The target is a cupin domain-containing protein from an unclassified Ruegeria, possibly one domain of it: MNDTNDPSDDDLPPDAASYFLGLTDAPEQPDDAFQKEVLAWADRLLPLETGETQPPPASLWQSIAQQIETAPGIRTVDRGEGIWEEIGEGLRRKIVHTDAASGRISYFLELAEGARLPEHDHPGDEHCVVLEGTLKVGSREFGAGAYQFAKSGLPHPVITAQTPALVFIHGPI

The starting design is a 78-residue minibinder: GWKTVKAVFKQGDLKQTIEVEVPDPLAEIIEELDLNASAYLEDGKLVFEVLDKKGNLVGYTIFDPKKNKWSKLNLKRQ

The predicted pose of the binder on its target:
């Protein structure tokens, strides 16, 4: 790791770049080399608009659009995307859509085998679709494809995962 | 030239990493100063933000797909 003296003739010092971006103050006595380096960064960065000679790659927008939704009002979250949040023992949630105006949220809930969603009330109607696995409510079991509606204002009984399970839920925030 | 930078794309509560081709000097200064990037859509254009490690906005540029052009780099402190 400790090489002998490496000569360096490849450095714009980070101080000039940092100053240009507003991350640091100028040195106490900036010399002509420092000022020249700041202007070099400005010349390279402020006019990012590529005129007639250096257009962006033709595929640039298509590459971005393929990674995100391009149509207004449409949003896709693939299975491997999004953020899973632990919300209890054996319970993870991935929020895929929130509508603040209506006070509603859509999310996936992942339950480990034996995980329990305790009895709860909710301030609005809740829709649940079992995508994988088996849930139990009281003596009744539900498998993949099952739909459950829970009316607002009534207690929802304990839900127990009989297997690892995945559900989609749309309901109140 | 052009170089790929990873940015956190934000859309409502959704966050995802995307890869964006930006001009070499922008990619170089982001890498050299170990900055972060984020992005979002506004009016059909991609707003690409450069952030410091604390998440403060350092500057931004906008890609207009109708013109196939990036705007100039707009610095918060200038």
């Amino acid at each position: 790791m400790n090489d002998t003296n490496d000569p360096s003739d490849d450095d714009l010092p980070p101080d000039a770049a940092s100053y240009f971006l507003g991350l640091t103050d100028a040195p106490e006595q900036p010399d002509d080399a420092f000022q020249k380096e700041v202007l070099a960064w400005a010349d390279r960065l402020l006019p990012l608009e590529t005129g007639e000679t250096q257009p962006p790659p033709a595929s640039l927008w298509q590459s971005i659009a393929q990674q995100i939704e391009t149509a207004p009002g449409i949003r896709t979250v693939d299975r491997g995307e999004g953020i899973w949040e632990e919300i209890g023992e054996g319970l993870r949630r991935k929020i895929v859509h929130t509508d603040a105006a209506s006070g509603r949220i859509s999310y996936f809930l992942e339950l480990a085998e034996g995980a329990r969603l305790p009895e709860h009330d909710h301030p609005g109607d809740e829709h649940c679709v079992v995508l994988e696995g088996t849930l139990k409510v009281g003596s009744r079991e539900f498998g993949a494809g099952a739909y459950q509606f829970a009316k607002s204002g009534l207690p929802h009984p304990v839900i127990t995962a009989q297997t690892p399970a995945l559900v989609f839920i749309h309901g109140p925030i | 030239g052009w170089k790929t930078v990873k940015a956190v794309f934000k859309q409502g509560d959704l966050k995802q990493t995307i890869e964006v081709e930006v001009p070499d000097p922008l990619a170089e200064i982001i890498e050299e100063l170990d900055l972060n990037a984020s992005a979002y859509l506004e009016d059909g254009k991609l707003v690409f933000e450069v952030l410091d490690k604390k998440g403060n906005l350092v500057g931004y540029t906008i890609f207009d797909p109708k013109k196939n052009k990036w705007s100039k780099l707009n610095l918060k402190r200038q």

The site is largely helical. Target residues A17, F20, L21, W41, L45 and L48 offer nonpolar surface, with charged D15, R44 and E49 nearby. A loop carrying P55, P56 and P57 then leads to another hydrophobic stretch, L60, W61 and I64. The binder meets this site with its first helix, several strands and its loops.

All structures and outcomes here are computed, not measured, so every statement about binding is a prediction from a modelled interface. Each candidate is compared with the baseline, the best design up to that point.

We begin with W2F, in the binder's first strand, and predicted binding is stronger. Tryptophan lies against the target's P55, P56 and P57, and phenylalanine keeps that arrangement, while binder L33 gains a contact with target S18. Aromatic faces pair well with proline rings. The smaller ring may fit more comfortably, though the contacts alone do not show why. W2F enters the baseline.

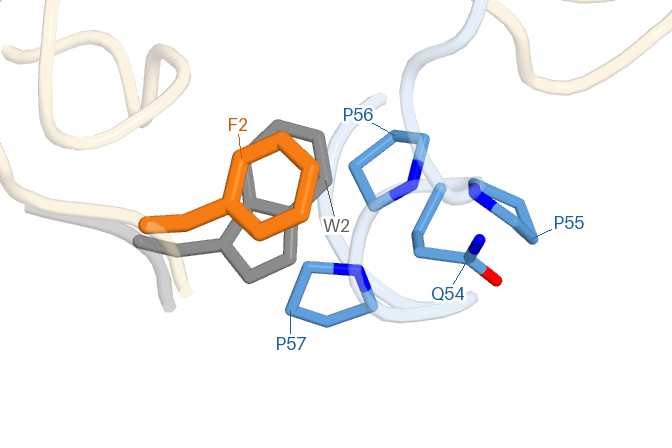
W2F beside target Q54, P55, P56 and P57, with the old binder laid onto the new pose, the old side chain gray, the new one orange and target residues blue. Here and below, any dashes link polar atoms that lie close in one sampled model; the description keeps to bonds found in a majority of the models.

G59A, in the fifth strand, is predicted to impair binding. Neither residue makes a lasting contact with the target, yet binder L75 and R77 both lose touch with target L21. The added methyl group may disturb the binder's own packing and shift those loop residues. Glycine stays.

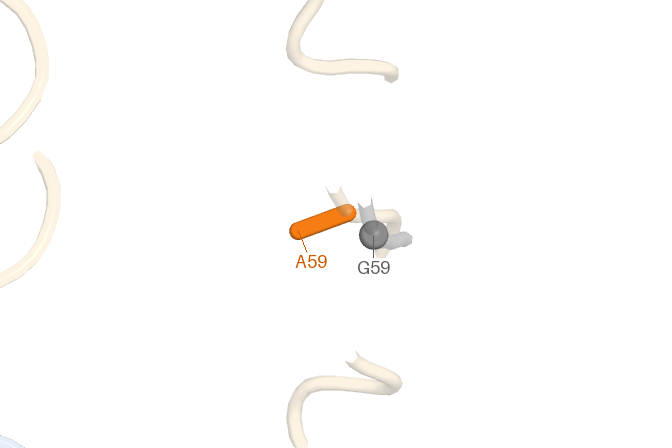
G59A, with no target residue close enough to be drawn.

With R77A, in the loop at the binder's C-terminus, predicted affinity decreases sharply. Arginine hydrogen-bonds to the backbone of target F20, rests against F20 and L21, and forms a salt bridge with E49. Alanine touches only target G22, and new contacts from binder L26 and K72 do not compensate. The position appears to need arginine's combination of reach, nonpolar stem and charged tip, so R77 is retained.

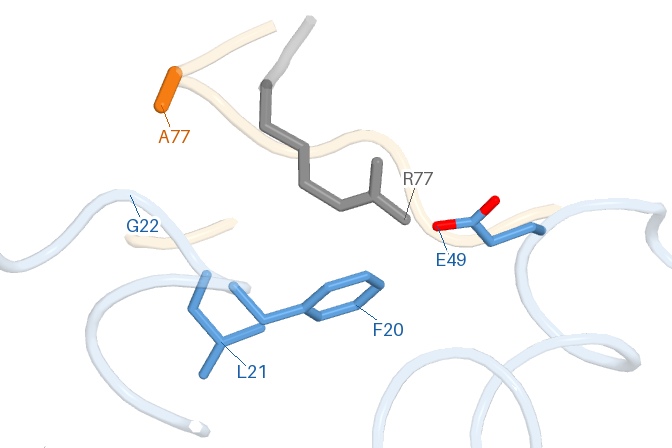
R77A with target F20, L21, G22 and E49.

I29L, in the first helix, leaves predicted binding about the same. Isoleucine touches target A17, L21 and W41, whereas leucine keeps the latter two. This hydrophobic patch seems to accept either shape, and the baseline is unchanged.

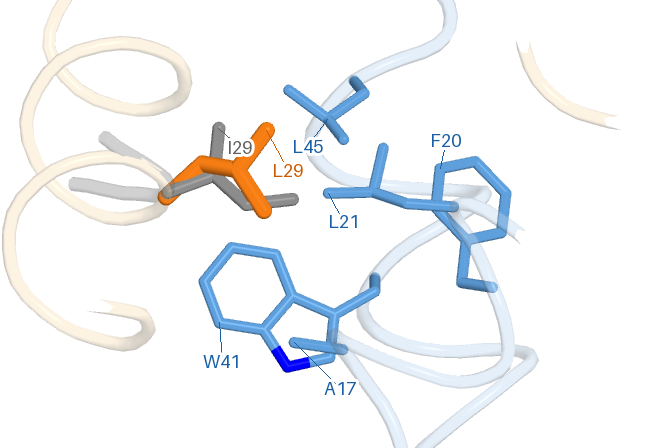
I29L with target A17, F20, L21, W41 and L45.

The modelled interface deteriorates with E21L, in the second strand. Glutamate only grazes target P57 and L60, and leucine settles against both. Elsewhere the binder gains a hydrogen bond and a salt bridge, while its L33 loses target S18. These contacts do not explain the decline, a reminder that more contact need not mean a better design. Glutamate remains.

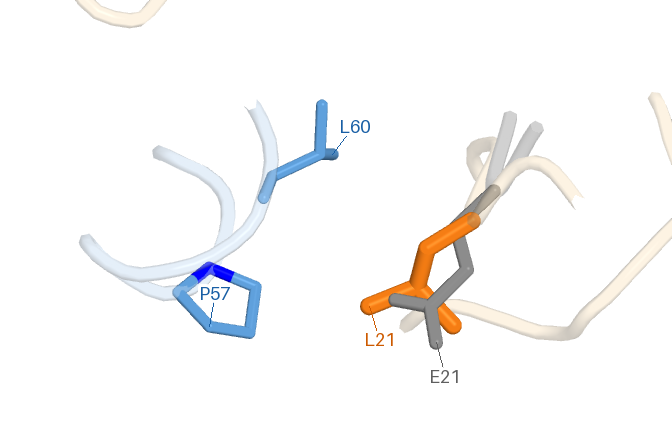
E21L with target P57 and L60.

L75Q, in the C-terminal loop, is expected to reduce affinity greatly. Leucine sits against target L21 and E49, but glutamine merely brushes these and F20. Nearby, binder R77 loses both its contact with target L21 and its salt bridge to E49. A polar amide is a poor match for this largely nonpolar spot, and leucine probably also helps position the arginine. The substitution is discarded.

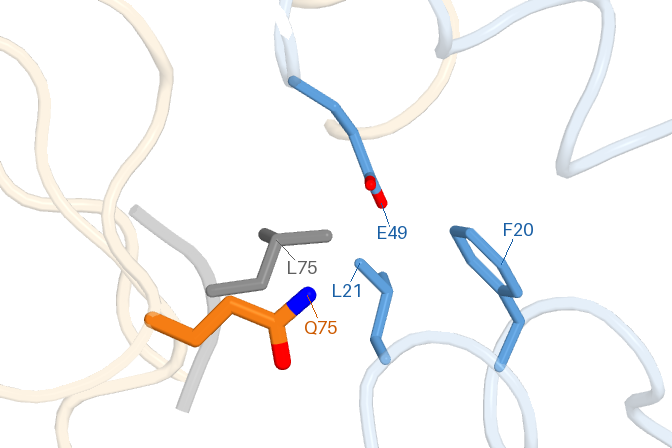
L75Q with target F20, L21 and E49, the old binder laid onto the new pose.

For L73N, in the same loop, predicted binding is weaker. Both residues touch target L48 and share a backbone-to-backbone hydrogen bond with it, but asparagine gives that leucine a less hydrophobic partner. Among other shifts, binder R77 loses target L21, and binder E32 comes close to the like-charged target D15. Any of these may contribute, and L73 is kept.

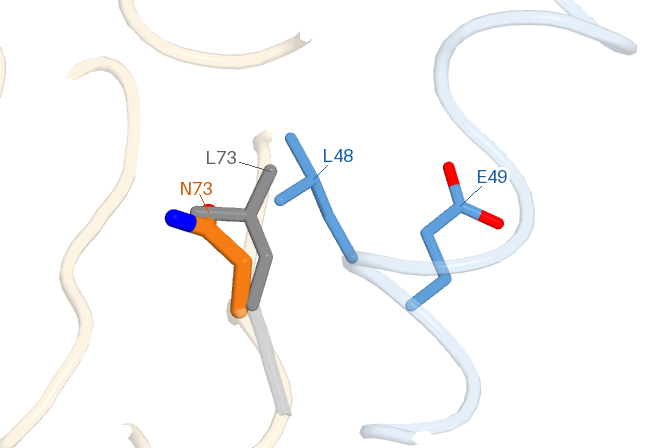
L73N with target L48 and E49.

L14I, in the second strand, has no appreciable effect on predicted affinity. Leucine touches target P72, while isoleucine finds no steady partner. That contact is apparently dispensable, and the baseline stands.

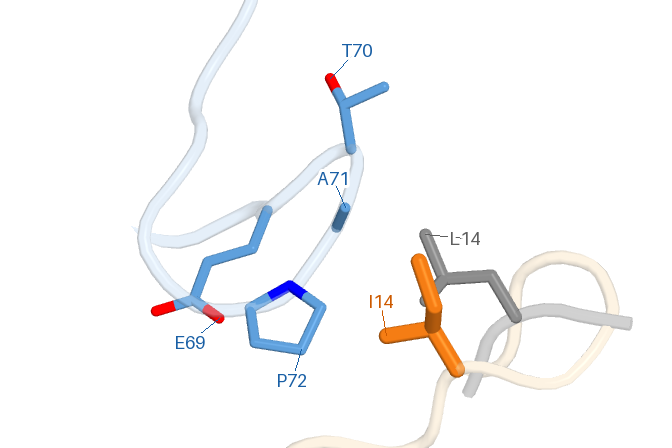
L14I with target E69, T70, A71 and P72.

L46M, in the fourth strand, is predicted to impair binding. Leucine contacts target I64, and methionine reaches W61 as well. Despite this and some gains elsewhere, the first helix loses ground: binder P25, I29 and L33 part from target R44, A17 and S18, respectively. The cost may lie in that altered seating or in methionine's flexibility. Leucine stays.

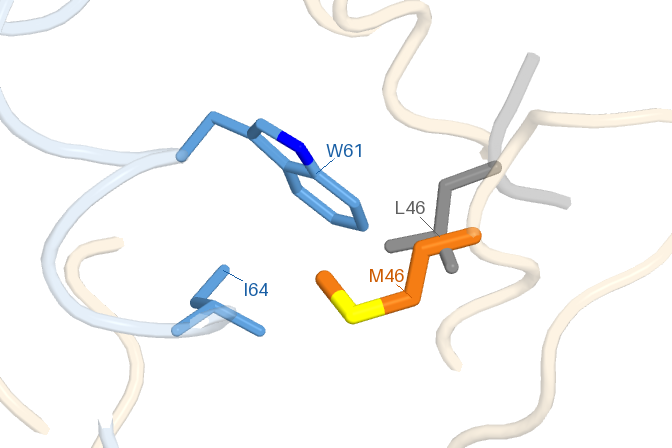
L46M with target W61 and I64.

Next comes E32H, in the first helix, which is expected to enhance affinity. Glutamate lies against target W41; histidine does so too and adds a hydrogen bond to target D15. Binder Q16 also gains contacts with target I68 and the backbone of E69. A plausible reading is that a ring able to donate a hydrogen bond suits a tryptophan and an aspartate better than another negative charge does. E32H joins W2F in the baseline.

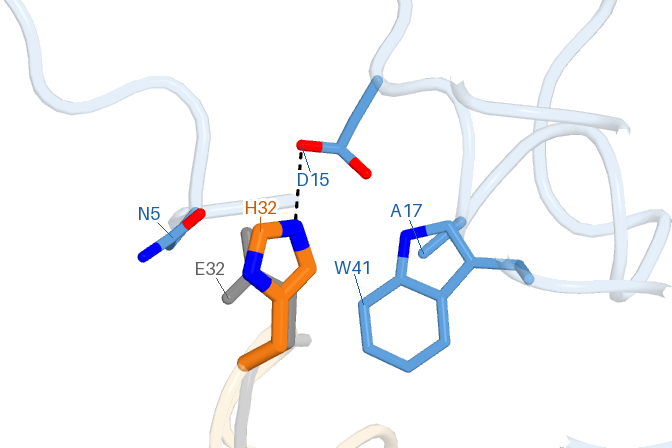
E32H with target N5, D15, A17 and W41.

Returning to position 14, L14R leaves the modelled interface essentially as good as before. In this baseline leucine only skims target E69, and arginine forms no persistent contact. As with isoleucine, the position seems peripheral, and the substitution is not adopted.

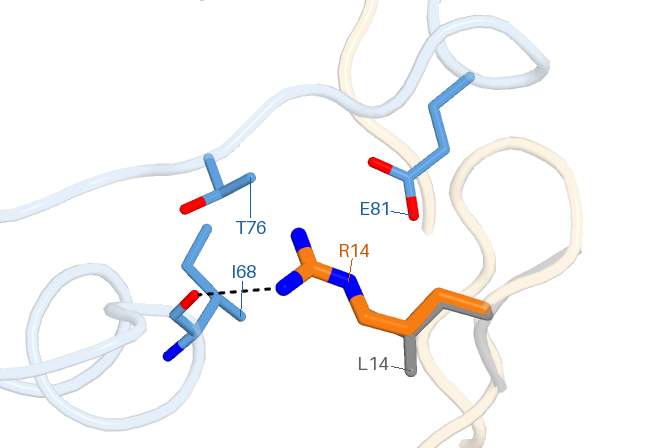
L14R with target I68, T76 and E81, the old binder laid onto the new pose.

Predicted affinity decreases with V58L, in the fifth strand. Valine touches target L21, whereas the longer leucine meets target L23 instead, and binder L75 loses target F20. Both side chains are hydrophobic, so shape is the likely issue, with the compact, beta-branched valine fitting better. V58 is preserved.

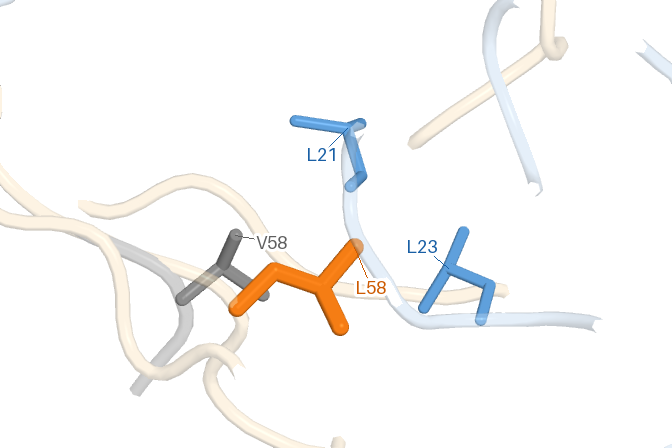
V58L with target L21 and L23.

F2Y makes little difference to predicted binding. Tyrosine keeps phenylalanine's contacts with target Q54 through P57 and adds a hydrogen bond to the Q54 backbone. Elsewhere, binder E21, P23 and L26 gain contacts, while L75 loses target F20. The new bond brings no net benefit, perhaps because it only replaces one to water. The baseline keeps phenylalanine.

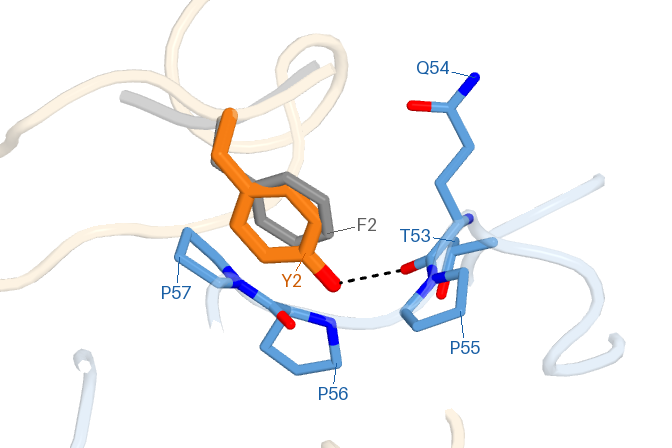
F2Y with target T53, Q54, P55, P56 and P57.

With Q16T, in the second strand, predicted affinity holds about level. Glutamine hydrogen-bonds to the backbone of target Q67 and E69 and touches I68, while the shorter threonine scarcely reaches Q67. Those interactions seem to contribute little, which also suggests that the benefit of E32H arises near the histidine itself. Glutamine remains.

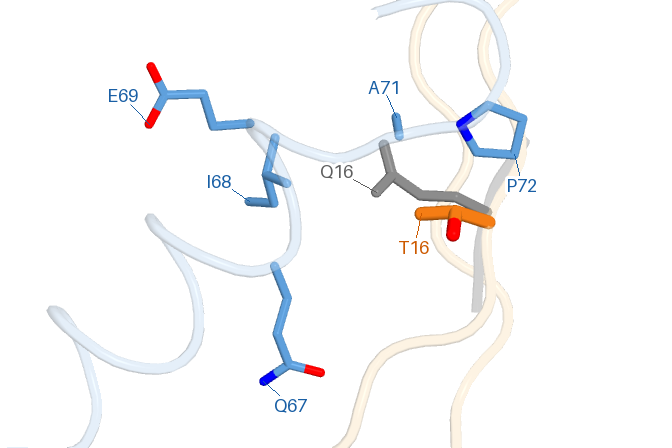
Q16T with target Q67, I68, E69, A71 and P72.

L46F is expected to leave affinity much as it is. Like methionine, phenylalanine adds target W61 to leucine's contact with I64, but this time the first helix loses nothing. A larger side chain can therefore fit, although reaching W61 brings no predicted gain in either case. The baseline is unchanged.

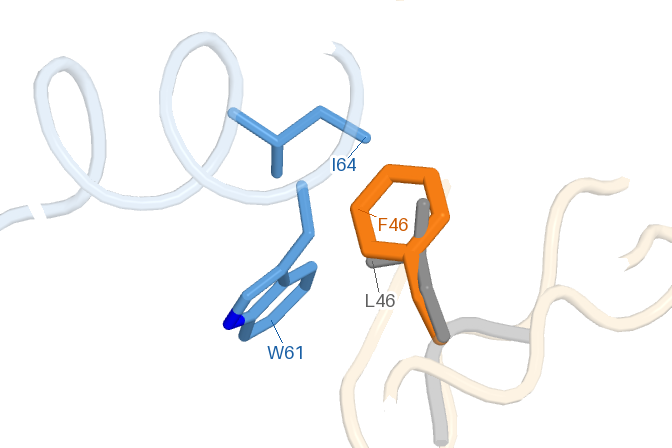
L46F with target W61 and I64.

For D34Q, in the loop after the first helix, the modelled interface neither improves nor deteriorates. Neither residue engages the target consistently, so the charge here seems unimportant. Aspartate stays.

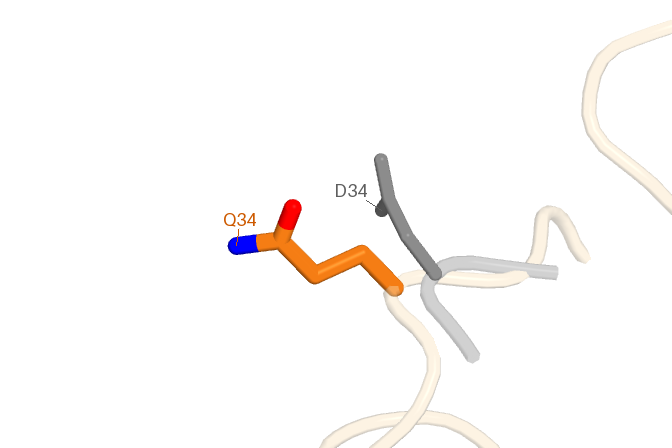
D34Q, with no target residue close enough to be drawn.

The best design overall is W2F+E32H, with a confidently modelled interface and predicted binding far stronger than at the start. Its sequence is: GFKTVKAVFKQGDLKQTIEVEVPDPLAEIIEHLDLNASAYLEDGKLVFEVLDKKGNLVGYTIFDPKKNKWSKLNLKRQ

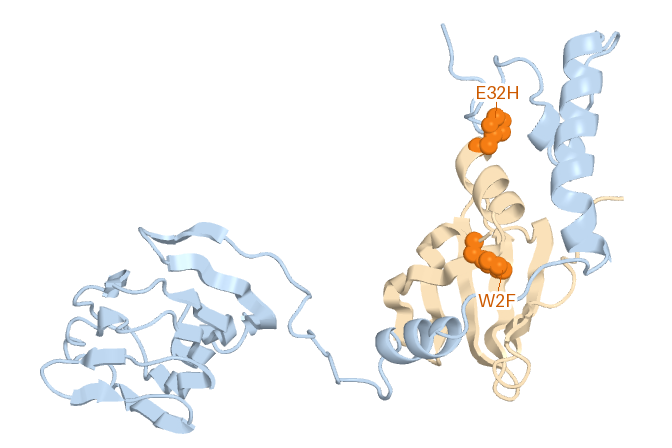
The whole final complex, with the target pale blue, the binder pale orange and the side chains that differ from the start as orange spheres.

What does this target want from a binder? The predictions favor, above all, a loop that covers target F20, L21, L48 and E49. On the binder, that means a long, positive arginine at 77 and hydrophobic leucines at 75 and 73, supported by a compact valine at 58 and glycine at 59. They also favor phenylalanine or tyrosine at 2 against the target's prolines, and histidine at 32 between target D15 and W41.

Isoleucine or leucine serves at binder position 29, and leucine or phenylalanine at 46. Binder L41, F63 and P65 cover target W61, and E28 pairs with target R44, though no candidate tests their importance. Binder positions 14, 16 and 34 tolerate the substitutions tried.

The predictions argue against cutting R77 back to alanine, placing polar amides at 73 or 75, and enlarging 58 or 59. They also disfavor leucine at 21 and methionine at 46, even though each adds contact with the target.